Substitutions in an antibody Fv modelled against a metal-sulfur cluster assembly factor

The target was a metal-sulfur cluster assembly factor, with the sequence: MSTLSLPSEAEVREALKTVYDPEIGINIVDLGLIYDVEVQEAGLVDINMTLTTPGCPLSHVIGEQVREALEGMPGITDVKLNLVWTPSWNPTMMSEDAKMELGMDQY

The starting Fv, numbered sequentially along each chain, was: VH: QVQLQQSAAELARPGASVKMSCKASGYSSTVKYIHWIKQRPGQGLEWIGYIILEYGITEYNQKFRDKTTLTADKSSSTAYMQLSSLTSEDSAVYYCARRDVVLHLLLYWGQGTLVTVSA VL: QAVVTQESALTTSPGETVTLTCRSSTGAITDGHLPNWVQEKPDHLFTGLIGGHGFRAPGVPARFSGSLIGDKAALTITGAQTEDEAIYFCALRLGQHTVFGGGTKLTVL

Folding the sequences together gives this model.
Amino acid sequence: MSTLSLPSEAEVREALKTVYDPEIGINIVDLGLIYDVEVQEAGLVDINMTLTTPGCPLSHVIGEQVREALEGMPGITDVKLNLVWTPSWNPTMMSEDAKMELGMDQY
Amino acid sequence: QVQLQQSAAELARPGASVKMSCKASGYSSTVKYIHWIKQRPGQGLEWIGYIILEYGITEYNQKFRDKTTLTADKSSSTAYMQLSSLTSEDSAVYYCARRDVVLHLLLYWGQGTLVTVSA
Amino acid sequence: QAVVTQESALTTSPGETVTLTCRSSTGAITDGHLPNWVQEKPDHLFTGLIGGHGFRAPGVPARFSGSLIGDKAALTITGAQTEDEAIYFCALRLGQHTVFGGGTKLTVL
């Protein structure tokens, strides 16, 4: 049984750019929703992330898509997704590209 | 840019139903939360509920749960509100408003639909 | 059930700073309540001014700012102008619902 090499945290973040917020239509990395990524030696990816609005009726879709995006990566054995609320998300956490797309680049 | 156009004023009898519309236009990349708000003369604003236009997901103020039905037509970008079993208490101006999901703000408002209930 | 309370009326003069407040019967207003402010001008002209977290909507003059002060949400107009005469509503997210305050009629004389 061969051991696959682990992806870097940067490679995990790049994969997460395929996951879109269903309210906003921008990927969760450019929205600033990914607070921490840790790739552990056994292939567990531990992610701290938030939502733009706590209790969003569409939020469960994001969790499913995060798992789908990462479970296909070589070397990953499991994904642990932690929803955190500190710090609270706000529009300044978006990338400049996301701000421009939403017409919010003044923040 | 974003505009909400509401249907014309309604004159109705007690016990009837009316259905009004709110057409959203203009570019936006975000989902359309269309909120409905009641304003009686000399009264403040009462939140009725919302519908997510693209998904048909609704949330209602309990006070209005048995009075109102929120629906949407995605292809025409139009939200609808039906008021049933009308009484004089339902005479008001009804607004639709679109919530900006990034700013968390009822940013764009329609012009209002006046409903008058009289015998 | 929750009641959101605002001053019924305030009067100010051009160039003065005025602060409108918003209080919840459920307790202190926090960032999670996403307090937001809308303006009603004559002939039922509503527009959003200040969103949750205190950010101004695009095109809203810089003299408008939103904040939390003690247990309340606040809208401050620094250097009020005659065109700021309007009714101002706060709205709070309480649970999954929105609750409006009673509105403050601001007069600028």

All structures, and all gains, losses and neutral effects described here, were computed rather than measured.

The first candidate changed G to L at light position 32, in CDR-L1, and its predicted affinity was higher. Glycine had made no steady contact, whereas leucine just reached target P54, W85 and S88. A nonpolar side chain probably suited the proline and tryptophan rings there. This candidate became the running best.

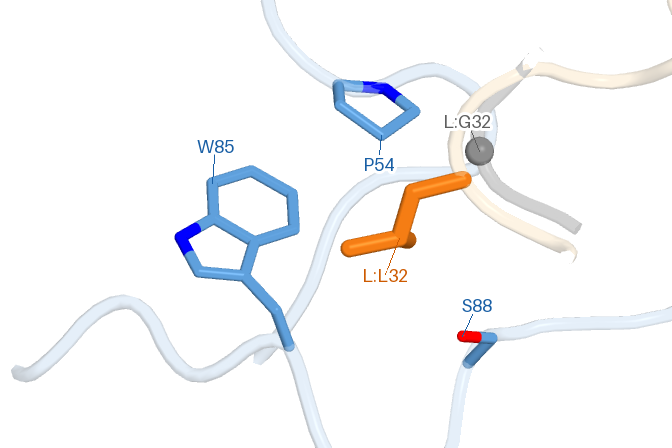
G to L at light position 32 beside target P54, W85 and S88, with the old side chain gray, the new one orange and the target blue. These views use one predicted model apiece and draw its polar contacts as dashes; the description keeps to bonds found in a majority of the models.

The next candidate combined Y to E at heavy position 50, V to R at heavy 101, L to K at light 34 and R to F at light 93, and was predicted to bind far more weakly. Heavy R101 formed a salt bridge with target E23, but the hydrogen bonds from heavy Y33 and the heavy V31 backbone to E23 disappeared. Light F93 lay against target T53 without the arginine's bond to the P54 backbone, light K34 shifted away from P54, and heavy E50 had no steady partner. No single substitution could be blamed, and none was kept.

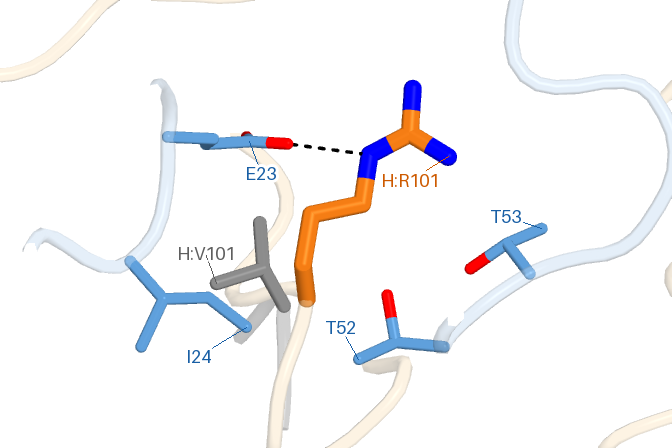
V to R at heavy position 101, with target E23, I24, T52 and T53.

Changing Y to T at heavy position 50, in CDR-H2, was predicted to be tolerated. The tyrosine had only grazed target P57. Threonine lost that contact while heavy I57 settled against the same proline, perhaps compensating. The running best was unchanged.

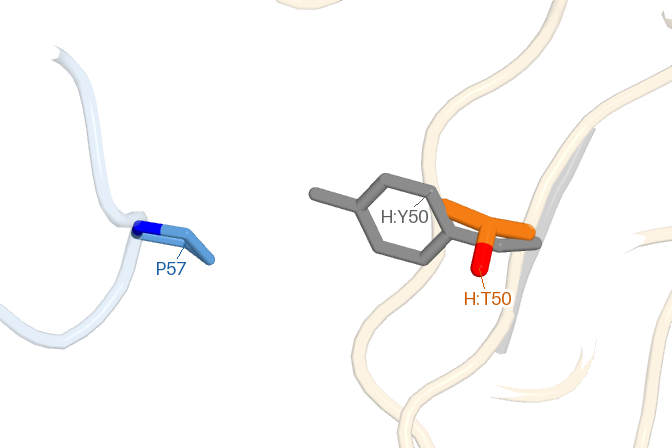
Y to T at heavy position 50, near target P57.

With Y to S at heavy position 33, in CDR-H1, the modelled interaction got weaker. Tyrosine had both rested against target E23 and hydrogen-bonded to it. Serine, though it also carries a hydroxyl, was apparently too short to do more than brush the glutamate. The backbone bond between heavy V31 and E23 went too, and Y33 was retained.

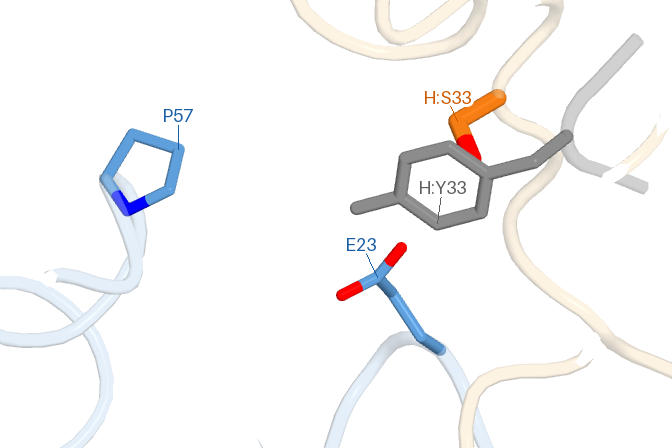
Y to S at heavy position 33, with target E23 and P57.

Substituting Y to S at heavy position 50 left predicted affinity about the same. As with threonine, the faint contact with target P57 vanished and heavy I57 packed there instead, suggesting that the aromatic ring was dispensable. The running best kept its tyrosine.

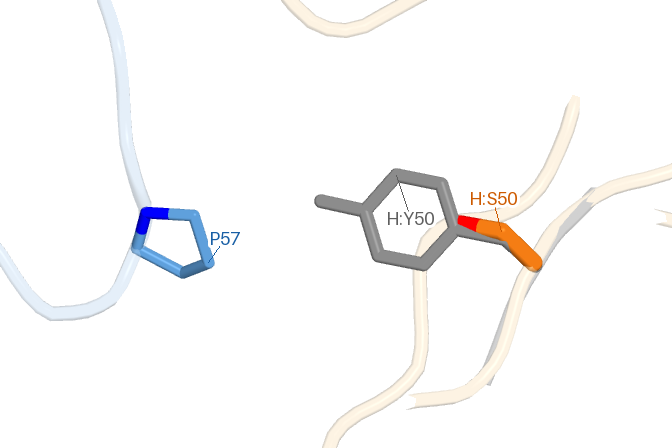
Y to S at heavy position 50, near target P57.

R to P at heavy position 99, in CDR-H3, was predicted to destabilize the complex. Arginine had made only glancing contact with target E23 and T53, and proline made no steady contact. Elsewhere, the heavy V31 backbone switched its bond from target E23 to P22, and heavy L103 left target M104. These wider changes suggested that the arginine helped position the loops, so it stayed.

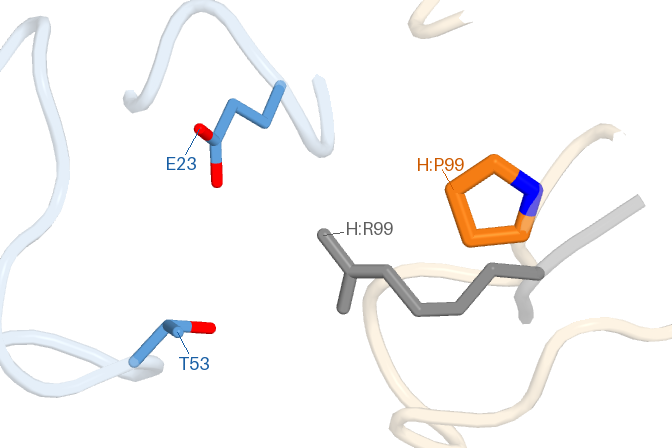
R to P at heavy position 99, with target E23 and T53.

Predicted affinity was lower after F to L at light position 55, in CDR-L2. The phenylalanine had covered target P91, T92 and Y107. Leucine held P91 and Y107 but not T92, and heavy L103 lost its packing with target M104. A broad, flat ring seemed to fit this patch better than a smaller branched chain, and F55 was retained.

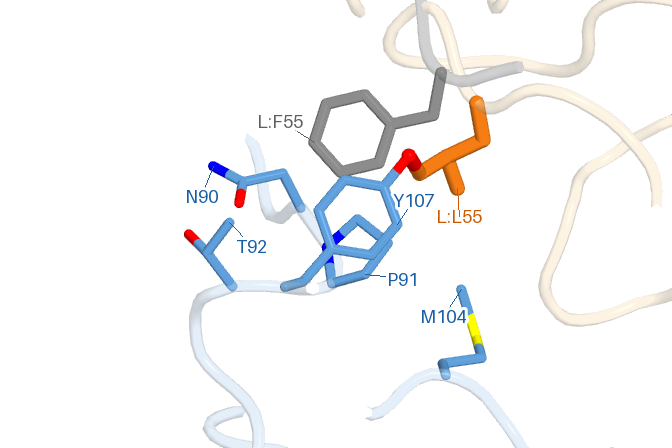
F to L at light position 55, with target N90, P91, T92, M104 and Y107.

H to Q at light position 53, also in CDR-L2, had little effect on the modelled interaction. Histidine had hydrogen-bonded to the target W89 backbone and lain along W89, N90 and P91, whereas glutamine kept only N90. New packing between heavy V102 and target W89 may have offset the loss. The substitution was not carried forward.

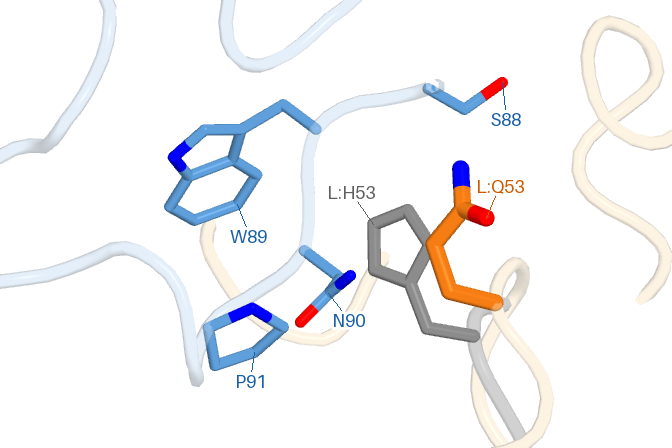
H to Q at light position 53, with target S88, W89, N90 and P91.

H to N at heavy position 104, in CDR-H3, was predicted to be advantageous. In the running best, histidine had bonded to the target T52 backbone and rested against T53. Asparagine preserved both interactions and added a hydrogen bond to T53, so its compact amide may have matched these polar groups better. Heavy I57 and V101 also gained packing with target P57 and I24, respectively. This became the running best.

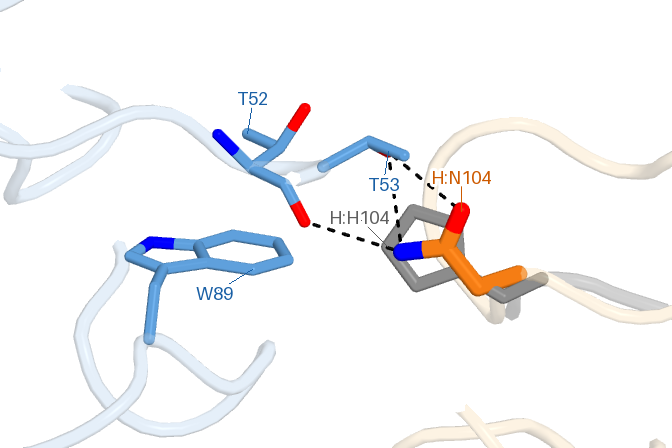
H to N at heavy position 104, with target T52, T53 and W89.

A candidate carrying T to D at heavy position 30, Y to F at heavy 33, I to L at heavy 57 and F to I at light 55 had much lower predicted affinity. Heavy D30 gave up the threonine's contact with target I24, and heavy F33, lacking a hydroxyl, could not hydrogen-bond to target E23. Heavy L57 lost target P57 and L58, while light I55 lost target N90 and T92. A new salt bridge from heavy R99 to E23 evidently did not make up for this. The individual costs could not be separated, and the set was discarded.

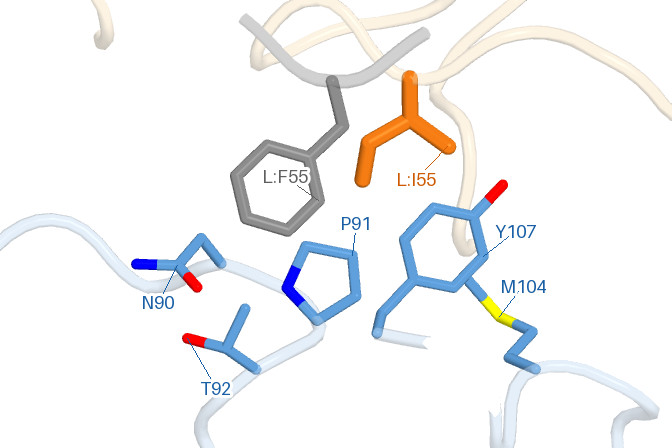
F to I at light position 55, with target N90, P91, T92, M104 and Y107.

The modelled interaction got much weaker with L to Q at light position 34, in CDR-L1. Leucine had lightly touched target T53 and P54, and glutamine still grazed P54. The larger change was indirect, as heavy N104 lost its hydrogen bonds to target T52 and T53. A nonpolar neighbour may have helped hold that asparagine in place, and L34 was kept.

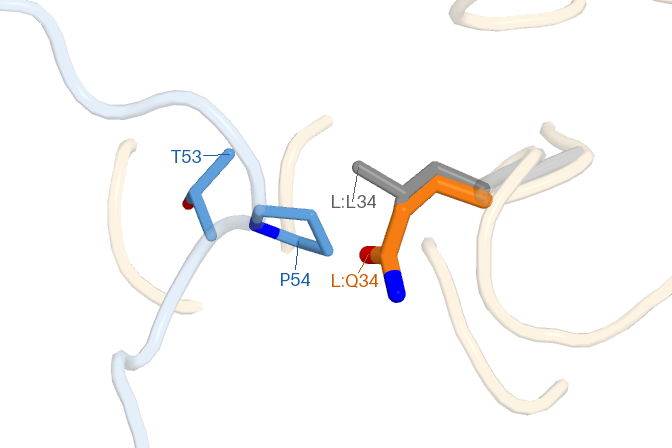
L to Q at light position 34, with target T53 and P54.

R to T at heavy position 99 was predicted to be severely damaging. Only a marginal contact with target T53 was lost directly, but heavy N104 also lost its hydrogen bonds and packing at target T52 and T53. As with proline, the disturbance reached beyond the substituted residue, consistent with a supporting role for the long arginine side chain. The running best stood.

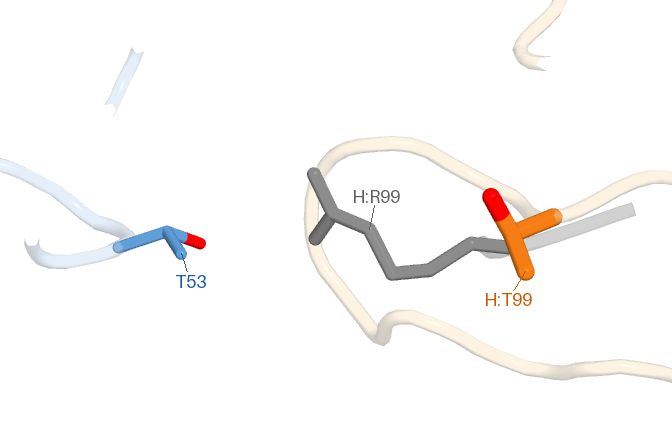
R to T at heavy position 99, near target T53.

With S to P at heavy position 29, in CDR-H1, predicted affinity was essentially unchanged. Serine had skimmed target I24 and L102, and the nonpolar proline ring sat more firmly against L102. Light L32 meanwhile lost its packing with target P54, which may have cancelled any benefit. This candidate did not replace the running best.

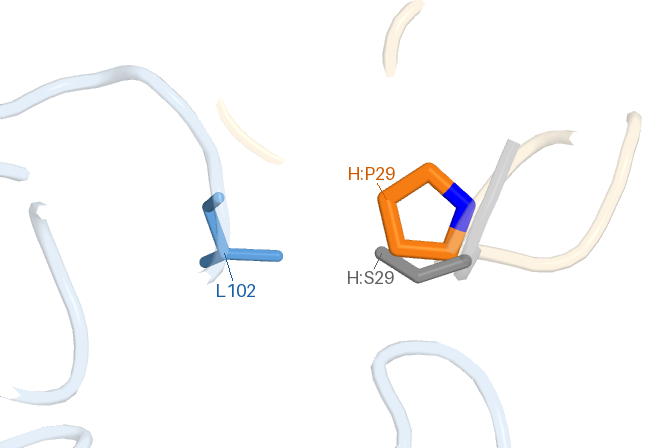
S to P at heavy position 29, beside target L102.

Reverting L to G at light position 32 was predicted to destabilize the complex greatly. Leucine had by now been packing against target P54 and W85, whereas glycine scarcely reached P54. Light D31 also lost its hydrogen bond to target S88, and heavy N104 its packing with T53. This agreed with the first candidate in favoring nonpolar bulk here, and L32 remained.

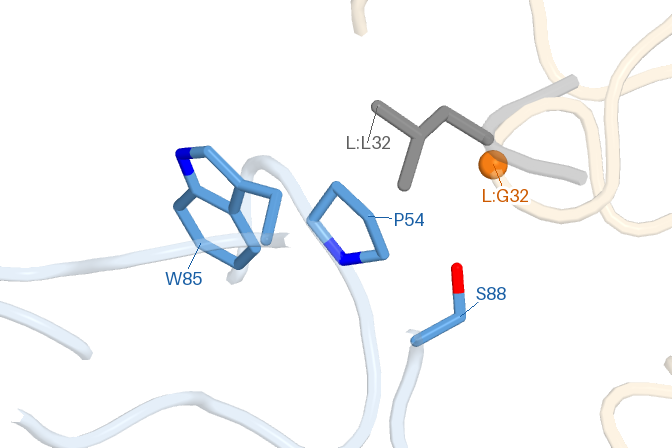
L to G at light position 32, with target P54, W85 and S88.

The candidate with V to H at heavy position 31, in CDR-H1, was predicted to bind much more weakly. Histidine kept the valine's backbone bond and packing with target E23, and added packing and a hydrogen bond at P22. However, heavy Y55 lost its own bond to the P22 backbone, and heavy I57 came away from target P57 and L58. The larger ring may have displaced CDR-H2, costing more than it gained, so valine was retained.

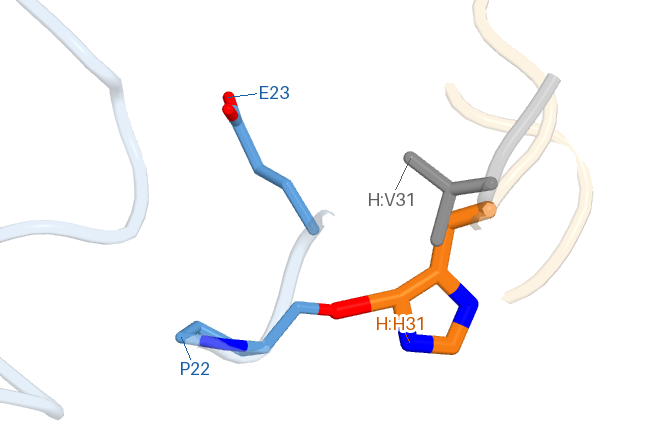
V to H at heavy position 31, with target P22 and E23.

Together, S to P at heavy position 29, L to E at heavy 107, R to W at light 93 and Q to D at light 96 were predicted to stabilize the complex. Heavy P29 again met target L102. Light W93, in CDR-L3, kept the bond to the target P54 backbone and added packing against T53, as an indole with its ring NH can. Neither heavy E107 nor light D96 made steady contact. Heavy V102 gained target M94, while heavy N104 lost its packing with T53. Tryptophan was a plausible contributor, and proline alone had been neutral, but the gain could only be credited to the set, which was carried forward.

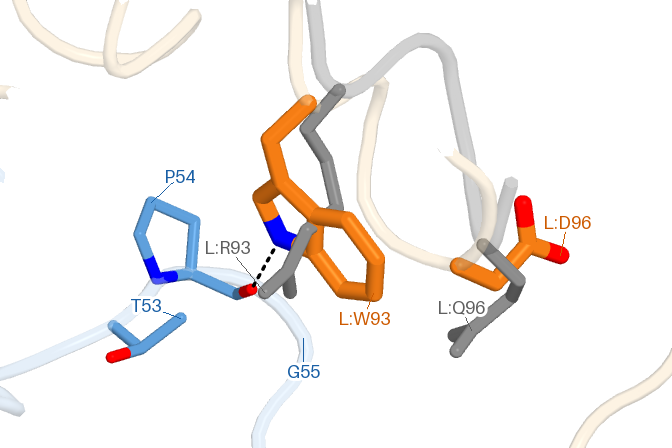
R to W at light position 93 and Q to D at light position 96, with target T53, P54 and G55.

That candidate was the best overall, with a confidently modelled interface and far higher predicted affinity than the start. It carried heavy P29, N104 and E107 and light L32, W93 and D96, and its sequence was: VH: QVQLQQSAAELARPGASVKMSCKASGYSPTVKYIHWIKQRPGQGLEWIGYIILEYGITEYNQKFRDKTTLTADKSSSTAYMQLSSLTSEDSAVYYCARRDVVLNLLEYWGQGTLVTVSA VL: QAVVTQESALTTSPGETVTLTCRSSTGAITDLHLPNWVQEKPDHLFTGLIGGHGFRAPGVPARFSGSLIGDKAALTITGAQTEDEAIYFCALWLGDHTVFGGGTKLTVL

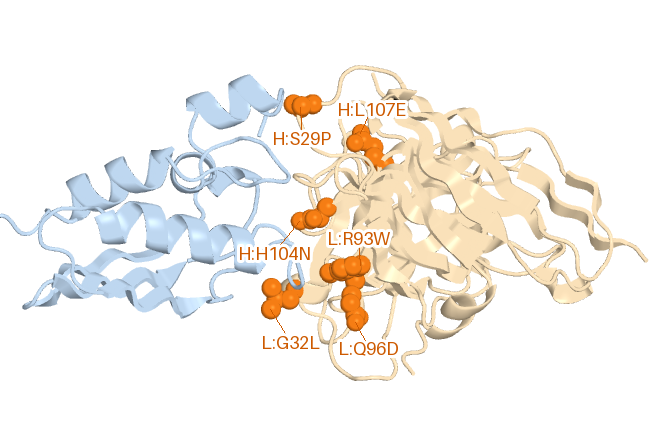
The final complex, with the target pale blue, the Fv pale orange and side chains that differ from the start as orange spheres.

Taken together, the predictions favored a binder that engaged the target's loops with well-placed hydrogen bonds flanked by nonpolar packing. Around target P22, E23 and I24, they favored a long hydrogen-bonding side chain, tyrosine, at heavy 33 and a compact valine at heavy 31, with heavy Y55 and I57 extending the contact to target L58 and P57. Target T52 and T53 suited a small amide at heavy 104, apparently supported by heavy R99 and a nonpolar light L34. Target P54 and W85 called for hydrophobic bulk at light 32, and tryptophan at light 93 was compatible with this region. Target P91, T92 and Y107 were best covered by an aromatic ring at light 55, with heavy V102 and L103 packing nearby against target M104.

Heavy positions 29 and 50 and light position 53 tolerated the single substitutions tried. The predictions argued against shrinking heavy Y33, light L32 or light F55, making light L34 polar, replacing heavy R99 or enlarging heavy V31. A new salt bridge to target E23 was not enough when established contacts were lost, and residues that hardly touched the target could still matter greatly to the modelled complex.